Mutations in a minibinder against a Chryseobacterium peptidase

Target sequence: MTKINITAKIEKNGESFLFYINIFNISEETLKFNLSNNTGGLARETIHLYDKNKNRLNKGVSYMTPINNVTSLTSIETGESTQVILKANLEEIENDLFLEFKGANFNVKKDKTYYFQIEYLDTKSDMIPFNID

Starting binder, 91 residues: DEEVDDAFRKIFILLLFRVQNGEVELTLEGIEEFLKKKGKKYGLISEETGQTFEEFLQSRKEYFKRQFPEYFSDASDEDSLLKALIELFSQ

Co-folded model of the target and the binder:
């Protein structure tokens, strides 16, 4: 049962990437979500990355605190939306390049195209292409 | 120390990546060999300072317990810490 619609937009600034995620409540009830990435849990649970052939990349785990406490929720009224921004930076470690979110990371290559997708509550965004330069 | 934490973060990222791509076996021996090699490379194990692999691993124990308590709450010695890493990376 589809309760939300998810879209994403990507902004690059050098080695930094901003992933603007819009979540629309398309149901007839107010929905409440934990949309914080302060501990890295949102990125770990929701981000998928794909290569140019749309093969899913393995997701690495970064340092995180335990995600057992939910102290606040975001409420989204019927027909309204909210925005979440996830940031990633490129980091080279030895001879490998990683796209690093708080909570998750992916091995990537320079001069390659990848697709970004968010999956939340069994709902997937479109795959959004972006380039690692 | 922040530099030690940063070095270990890099080793940790590489370890998981190498396990996922089959370059490092997810066994006590495989994990230990990798951590010894990288610990030396990043200066966390050193004959000059006398810091051993066991000392390096023990210095990270409280960090592991804070970051991954469900895997490390009962881990205390070298073998149990390595086994907890194996369990964590088996997810």
């Amino acid at each position: 049962m589809t309760k939300i619609n998810i879209t994403a937009k990507i902004e690059k600034n050098g080695e930094s990437f901003l992933f603007y995620i819009n979540i629309f409540n398309i149901s007839e009830e107010t929905l409440k979500f934990n949309l914080s990435n302060n501990t890295g849990g949102l990125a770990r649970e929701t981000i998928h990355l794909y290569d140019k052939n749309k093969n899913r990349l393995n997701k690495g785990v970064s340092y995180m605190t335990p995600i057992n406490n939910v102290t606040s929720l975001t409420s989204i009224e019927t027909g309204e939306s909210t925005q979440v921004i996830l940031k990633a930076n490129l980091e080279e470690i030895e001879n490998d390049l990683f796209l690093e979110f708080k909570g998750a990371n992916f091995n990537v290559k320079k001069d390659k195209t990848y697709y970004f997708q968010i999956e939340y509550l069994d709902t997937k965004s479109d795959m959004i292409p972006f380039n690692i330069d | 120390d922040e530099e030690v934490d940063d070095a270990f973060r890099k080793i940790f990222i590489l370890l998981l990546f190498r396990v996922q791509n089959g370059e490092v076996e997810l066994t006590l021996e495989g994990i230990e060999e990798f951590l010894k090699k990288k610990g030396k490379k990043y200066g966390l194990i050193s004959e000059e300072t006398g810091q051993t692999f066991e000392e390096f691993l023990q210095s990270r124990k409280e960090y592991f317990k804070r970051q991954f308590p469900e895997y490390f709450s009962d881990a205390s010695d070298e073998d149990s810490l390595l086994k907890a890493l194996i369990e964590l990376f088996s997810q």

The site combines a hydrophobic patch (target Ile93 and Phe98), the acids around it (Glu91, Glu94, Asp96, Glu100) and a loop from Asn58 to Ile67. The binder meets it mainly through helix 1, supported by helices 2 and 3. All structures and outcomes here are computational predictions, untested by experiment. Mutated residues are the binder's, and the residues they contact are the target's.

1. Checked in silico, histidine in place of Arg18, arginine in place of Gln20 and leucine in place of Gln67 look like a wash. Position 18 loses its salt bridge to target Asp96, Arg20 keeps the hydrogen bond to the Lys59 backbone, and Leu67 settles against target Tyr63 and Met64. Gains and losses may cancel. The starting design remains the current lead.

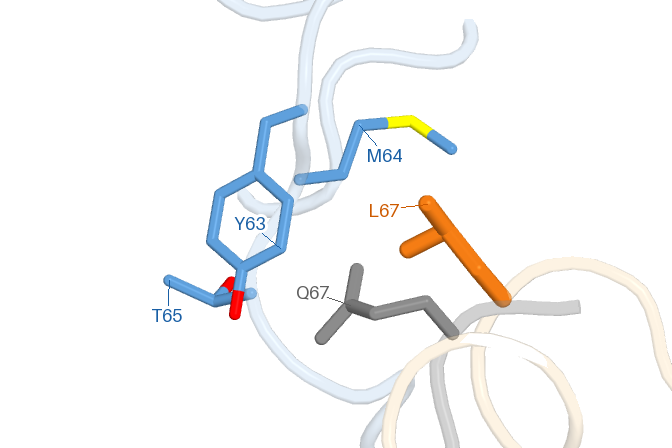
Leucine in place of Gln67 near target Tyr63, Met64 and Thr65, with the old side chain gray, the new orange and the target blue. Throughout, dashed lines are the polar contacts of just the one model drawn; only those that persist from model to model count as bonds in the text.

2. What methionine in place of Ile13, asparagine in place of Leu16 and leucine in place of Phe89 produce is tighter predicted binding. The longer, flexible Met13 keeps target Ile93, Phe98 and Asn105 and also reaches Glu100. Asn16 hydrogen-bonds to the Val61 backbone, which a leucine side chain cannot do. Leu89 lies off the interface. Credit cannot be divided, and all three enter the current lead.

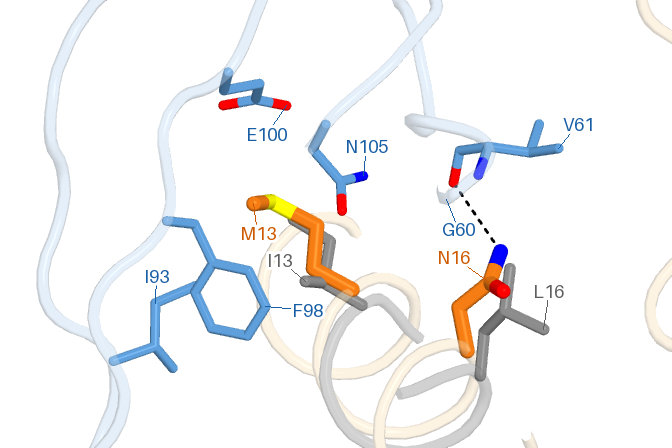
Methionine in place of Ile13 and asparagine in place of Leu16, with target Gly60, Val61, Ile93, Phe98 and Glu100.

3. The model suggests that histidine in place of Phe12, phenylalanine in place of Leu14 and glutamate in place of Lys41 leave affinity far lower. No reliable pose emerges, so explanations are tentative. Phe12 had covered target Val61 to Tyr63, Leu14 had fitted against Ile93 and Phe98, and reversing the charge at 41 could repel its former partner, Glu94.

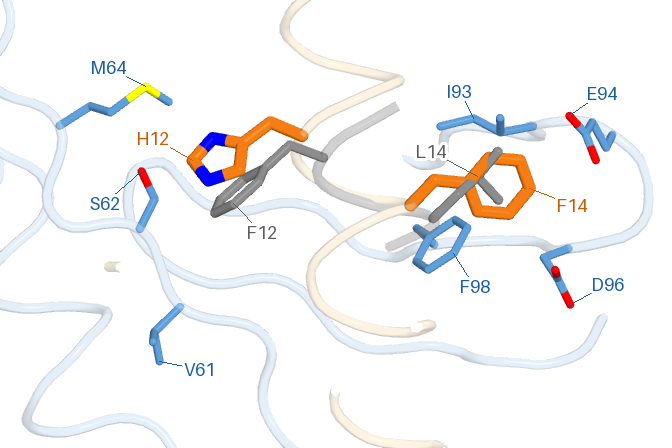
Phenylalanine in place of Leu14 and histidine in place of Phe12, with target Val61, Ser62, Ile93 and Phe98.

4. With leucine in place of Phe8, the binder is a weaker predicted hit than the current lead. Leu8 still touches target Tyr63, but binder Phe12 loses Val61 and Ser62, and Asn16 loses its backbone hydrogen bond. The aromatic ring probably helps seat helix 1 along the loop.

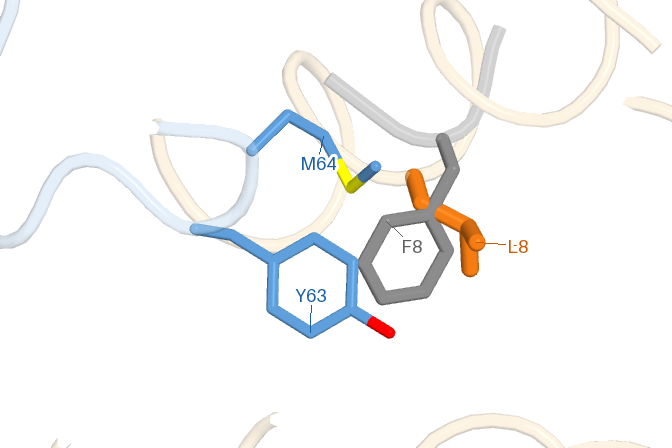
Leucine in place of Phe8, with target Tyr63 and Met64.

5. In silico, serine in place of Asp5, glutamate in place of Arg18 and histidine in place of Arg66 make little difference and are not kept. Ser5 stays peripheral, and His66 gives up packing on target Pro66. Glu18 puts a like charge beside Asp96, suggesting, with step 1, that this salt bridge is dispensable.

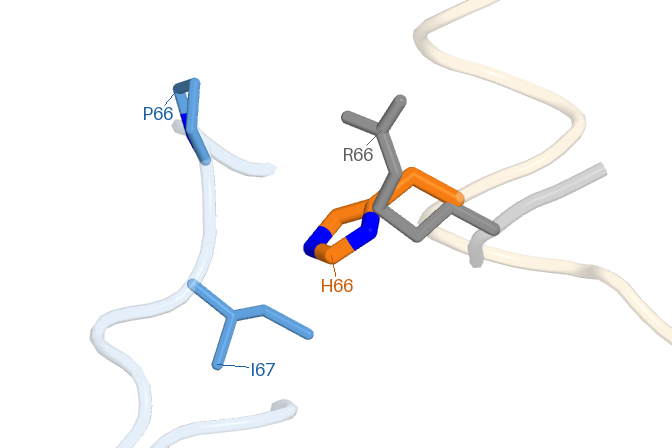
Histidine in place of Arg66, with target Pro66 and Ile67.

6. Tyrosine in place of Met13, leucine in place of binder Tyr63 and tyrosine in place of Phe68 produce weaker predicted binding. The new tyrosines hydrogen-bond to target Glu100 and the Ser62 backbone, respectively. Leu63, however, keeps only Pro66, losing target Tyr63 and the hydrogen bond to the Met64 backbone. That loss may outweigh the additions.

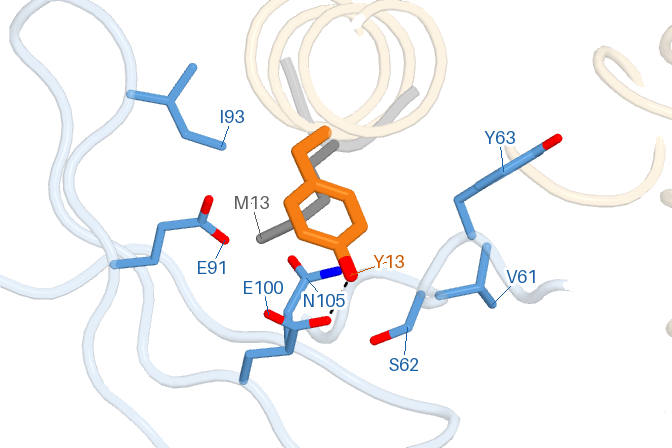
Tyrosine in place of Met13, with target Ser62, Tyr63, Ile93 and Glu100.

7. The model suggests that leucine in place of Gly39 raises affinity, and the mutation joins the current lead. Neither residue makes a lasting target contact, so the interface offers no explanation. Leucine favors helices more than glycine does and may steady helix 2, whose Lys38, Lys41 and Tyr42 face target Glu94.

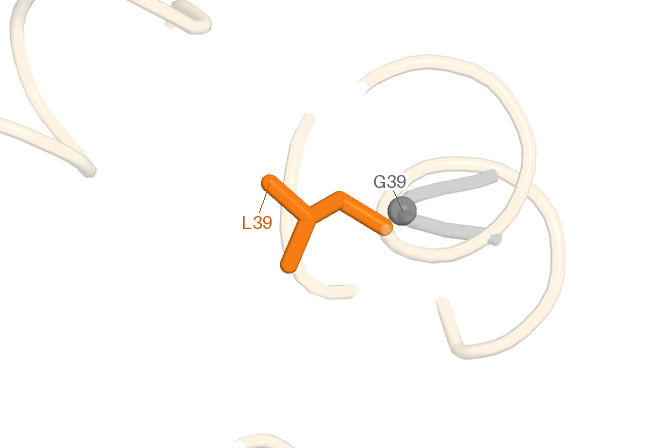
Leucine in place of Gly39, with no target residue close enough to draw.

8. A binder with tyrosine in place of Phe12, lysine in place of Leu14 and tryptophan in place of Asn16 is a much weaker predicted hit. Lys14 gains a salt bridge to target Asp96 but brings charge onto the hydrophobic patch. Tyr12 only grazes Val61, and the backbone hydrogen bonds from positions 16 and 20 disappear, perhaps because the bulky tryptophan displaces the helix.

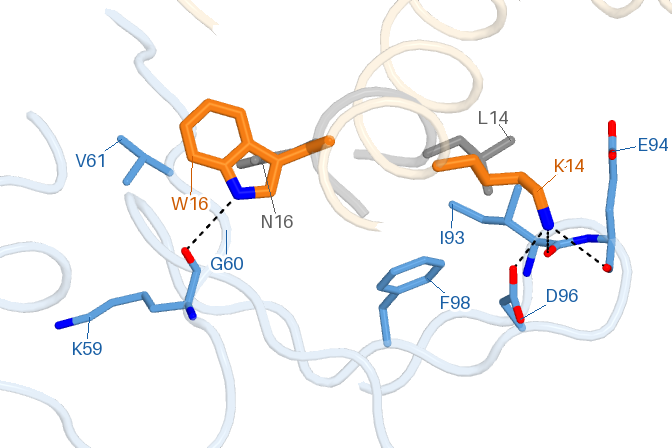
Lysine in place of Leu14 and tryptophan in place of Asn16, with target Gly60, Val61, Ile93, Asp96 and Phe98.

9. Checked in silico, glutamate in place of Asp5, histidine in place of Phe8 and leucine in place of Met13 look like a large downgrade. Positions 5 and 8 let go of target Thr65 and Tyr63, while Leu13 loses Ile93 and Glu100. Binder Phe12 also leaves Val61 and Ser62, as in step 4, suggesting a loosened helix 1.

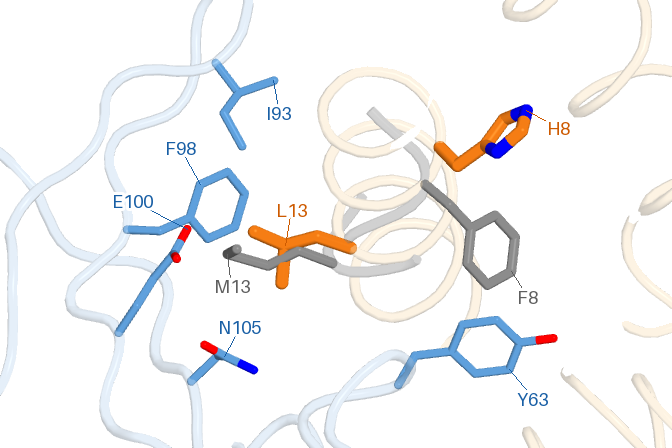
Leucine in place of Met13 and histidine in place of Phe8, with target Tyr63, Ile93, Phe98 and Glu100.

10. What isoleucine in place of Lys10, phenylalanine in place of Met13 and glutamate in place of Asn16 produce is far weaker predicted binding, without a dependable pose. Ile10 cannot keep the salt bridge to target Glu91, Phe13 may crowd the patch, and Glu16 lacks asparagine's hydrogen-bond donor. Any of these could contribute.

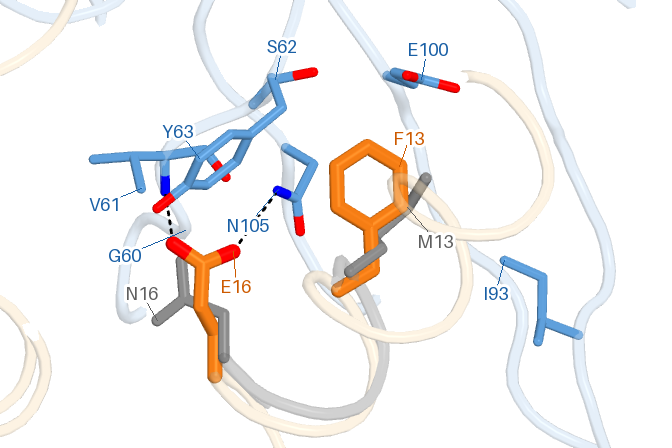
Phenylalanine in place of Met13 and glutamate in place of Asn16, with target Gly60, Val61, Ile93 and Glu100.

11. The model suggests that leucine in place of Phe8, now in the Leu39 background, leaves affinity far lower. This time Leu8 loses target Tyr63, while binder Phe12 again loses Val61 and Ser62, and Asn16 loses Gly60. Position 8 appears to support its neighbors' contacts as well as its own.

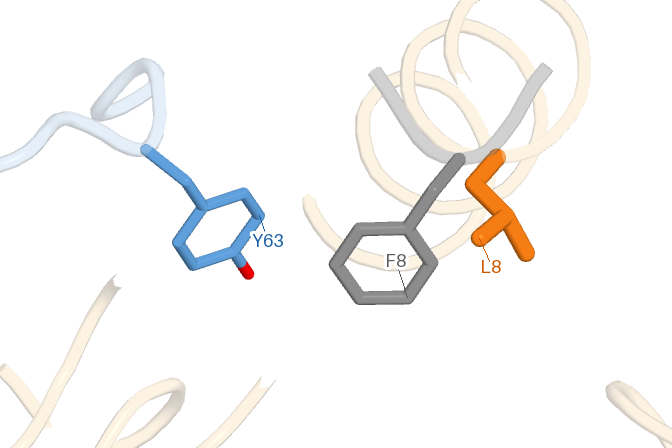
Leucine in place of Phe8, with target Tyr63.

12. With tryptophan in place of Phe68, isoleucine in place of Leu88 and aspartate in place of Gln91, the binder is a much weaker predicted hit. Positions 68 and 88 both lose target Val61, and Asp91 only brushes Arg44. Tryptophan may be too large here, although it is not tested alone.

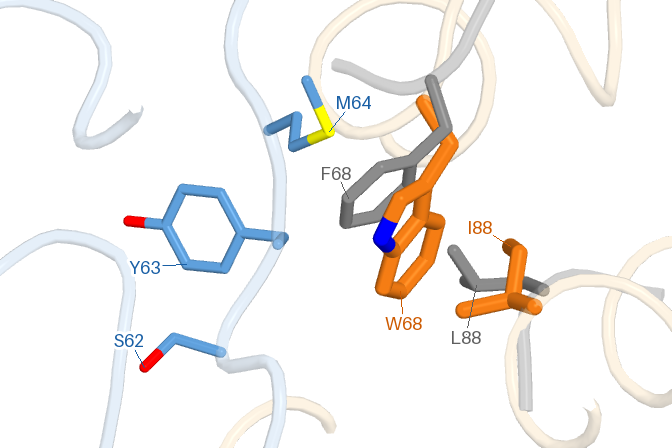
Tryptophan in place of Phe68 and isoleucine in place of Leu88 near target Ser62, Tyr63 and Met64, with the old binder laid onto the new pose.

13. In silico, alanine in place of Arg9, leucine in place of Gln20 and valine in place of Phe68 look like a wash and are not kept. Salt bridges to target Glu91 and Glu100, the Lys59 backbone hydrogen bond and position 68's packing on Val61 all go. New contacts from binder Phe17 to Gly60, Asn105 and Phe106 may compensate, but they also arise in step 12, so the tolerance is not well explained.

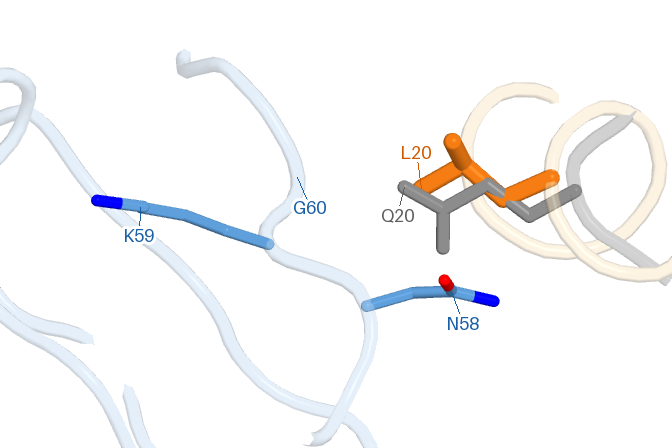
Leucine in place of Gln20, with target Asn58, Lys59 and Gly60.

14. Leucine in place of Phe8, valine in place of Phe12 and aspartate in place of binder Tyr63 produce far weaker predicted binding. Leu8 and Val12 still touch target Tyr63, but Val12 no longer reaches Val61 or Ser62, and Asp63 touches only Pro66. Removing the three rings around target Tyr63 probably leaves the loop poorly covered.

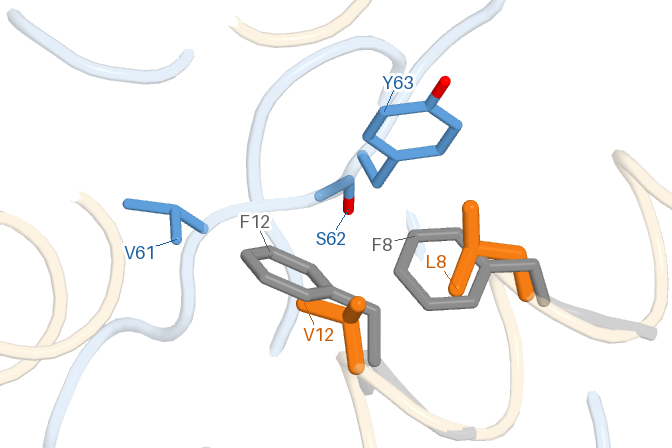
Valine in place of Phe12 and leucine in place of Phe8, with target Val61, Ser62 and Tyr63.

15. The model suggests that alanine in place of Phe17, tyrosine in place of Phe53 and alanine in place of Ser73 leave affinity higher than before. Ala17 keeps target Phe98 but gives up Asp96 and Asn107, and the other two lie off the interface. Binder Asn16 gains packing on Val61, and binder Tyr63 takes over from Gln67 in engaging Met64. The smaller side chain may let the binder settle better, though its effect is not isolated. All three enter the current lead.

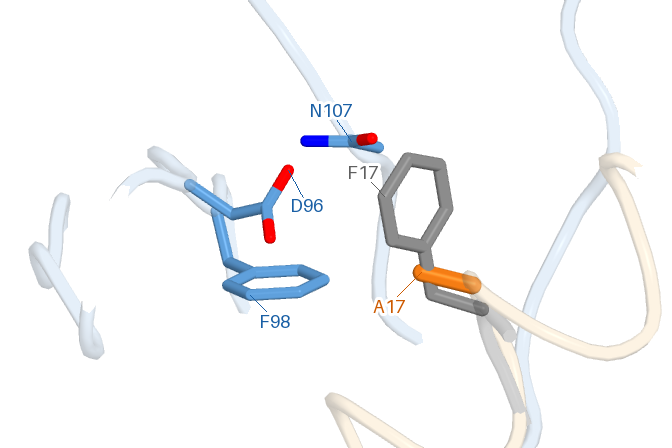
Alanine in place of Phe17, with target Asp96, Phe98 and Asn107.

16. A binder with leucine in place of Phe8, isoleucine in place of Met13 and phenylalanine in place of Leu81 is a weaker predicted hit. Positions 8 and 13 keep their target partners and Phe81 has none, so the contacts do not explain the drop. It does agree with the earlier Leu8 results.

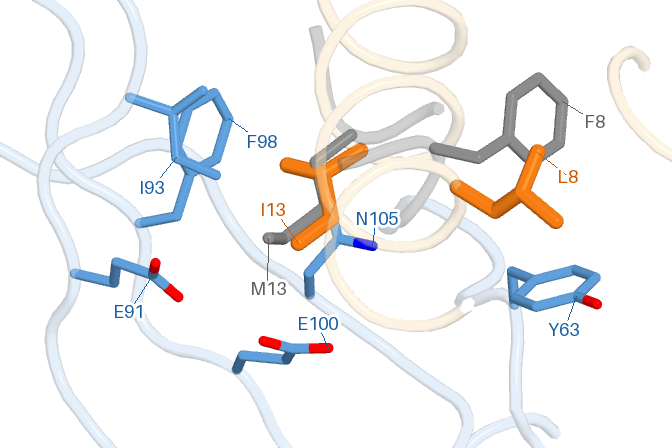
Isoleucine in place of Met13 and leucine in place of Phe8, with target Tyr63, Ile93, Phe98 and Glu100.

The best design comes from step 15 and also carries the mutations of steps 2 and 7. It is predicted to bind far better than the starting design, with a confidently modelled interface.

Final binder: DEEVDDAFRKIFMLLNARVQNGEVELTLEGIEEFLKKKLKKYGLISEETGQTYEEFLQSRKEYFKRQFPEYFADASDEDSLLKALIELLSQ

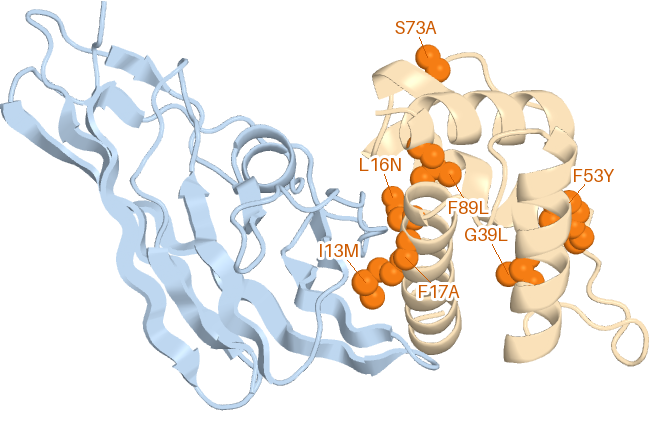
The final complex, with the target pale blue, the binder pale orange and side chains that differ from the start as orange spheres.

The predictions favor aromatic residues against the target's loop: most clearly Phe8, with Phe12 and binder Tyr63 supported by combined mutations. They favor flexible or aliphatic side chains on target Ile93 and Phe98, as in Met13 and Leu14, and accommodate a small residue at 17. Asn16 offers a compact hydrogen-bonding partner for the Val61 backbone, and leucine at 39 helps without touching the target. Lysines at 10, 38 and 41 complement target Glu91 and Glu94, whereas the arginines at 9 and 18 appear replaceable. The main thing to avoid is losing the ring at 8. On evidence from combined mutations only, the predictions also disfavor replacing Phe12 or binder Tyr63, rings at 13, 14 or 16, charge at 14 or 16, tryptophan at 68 and an acid facing target Glu94.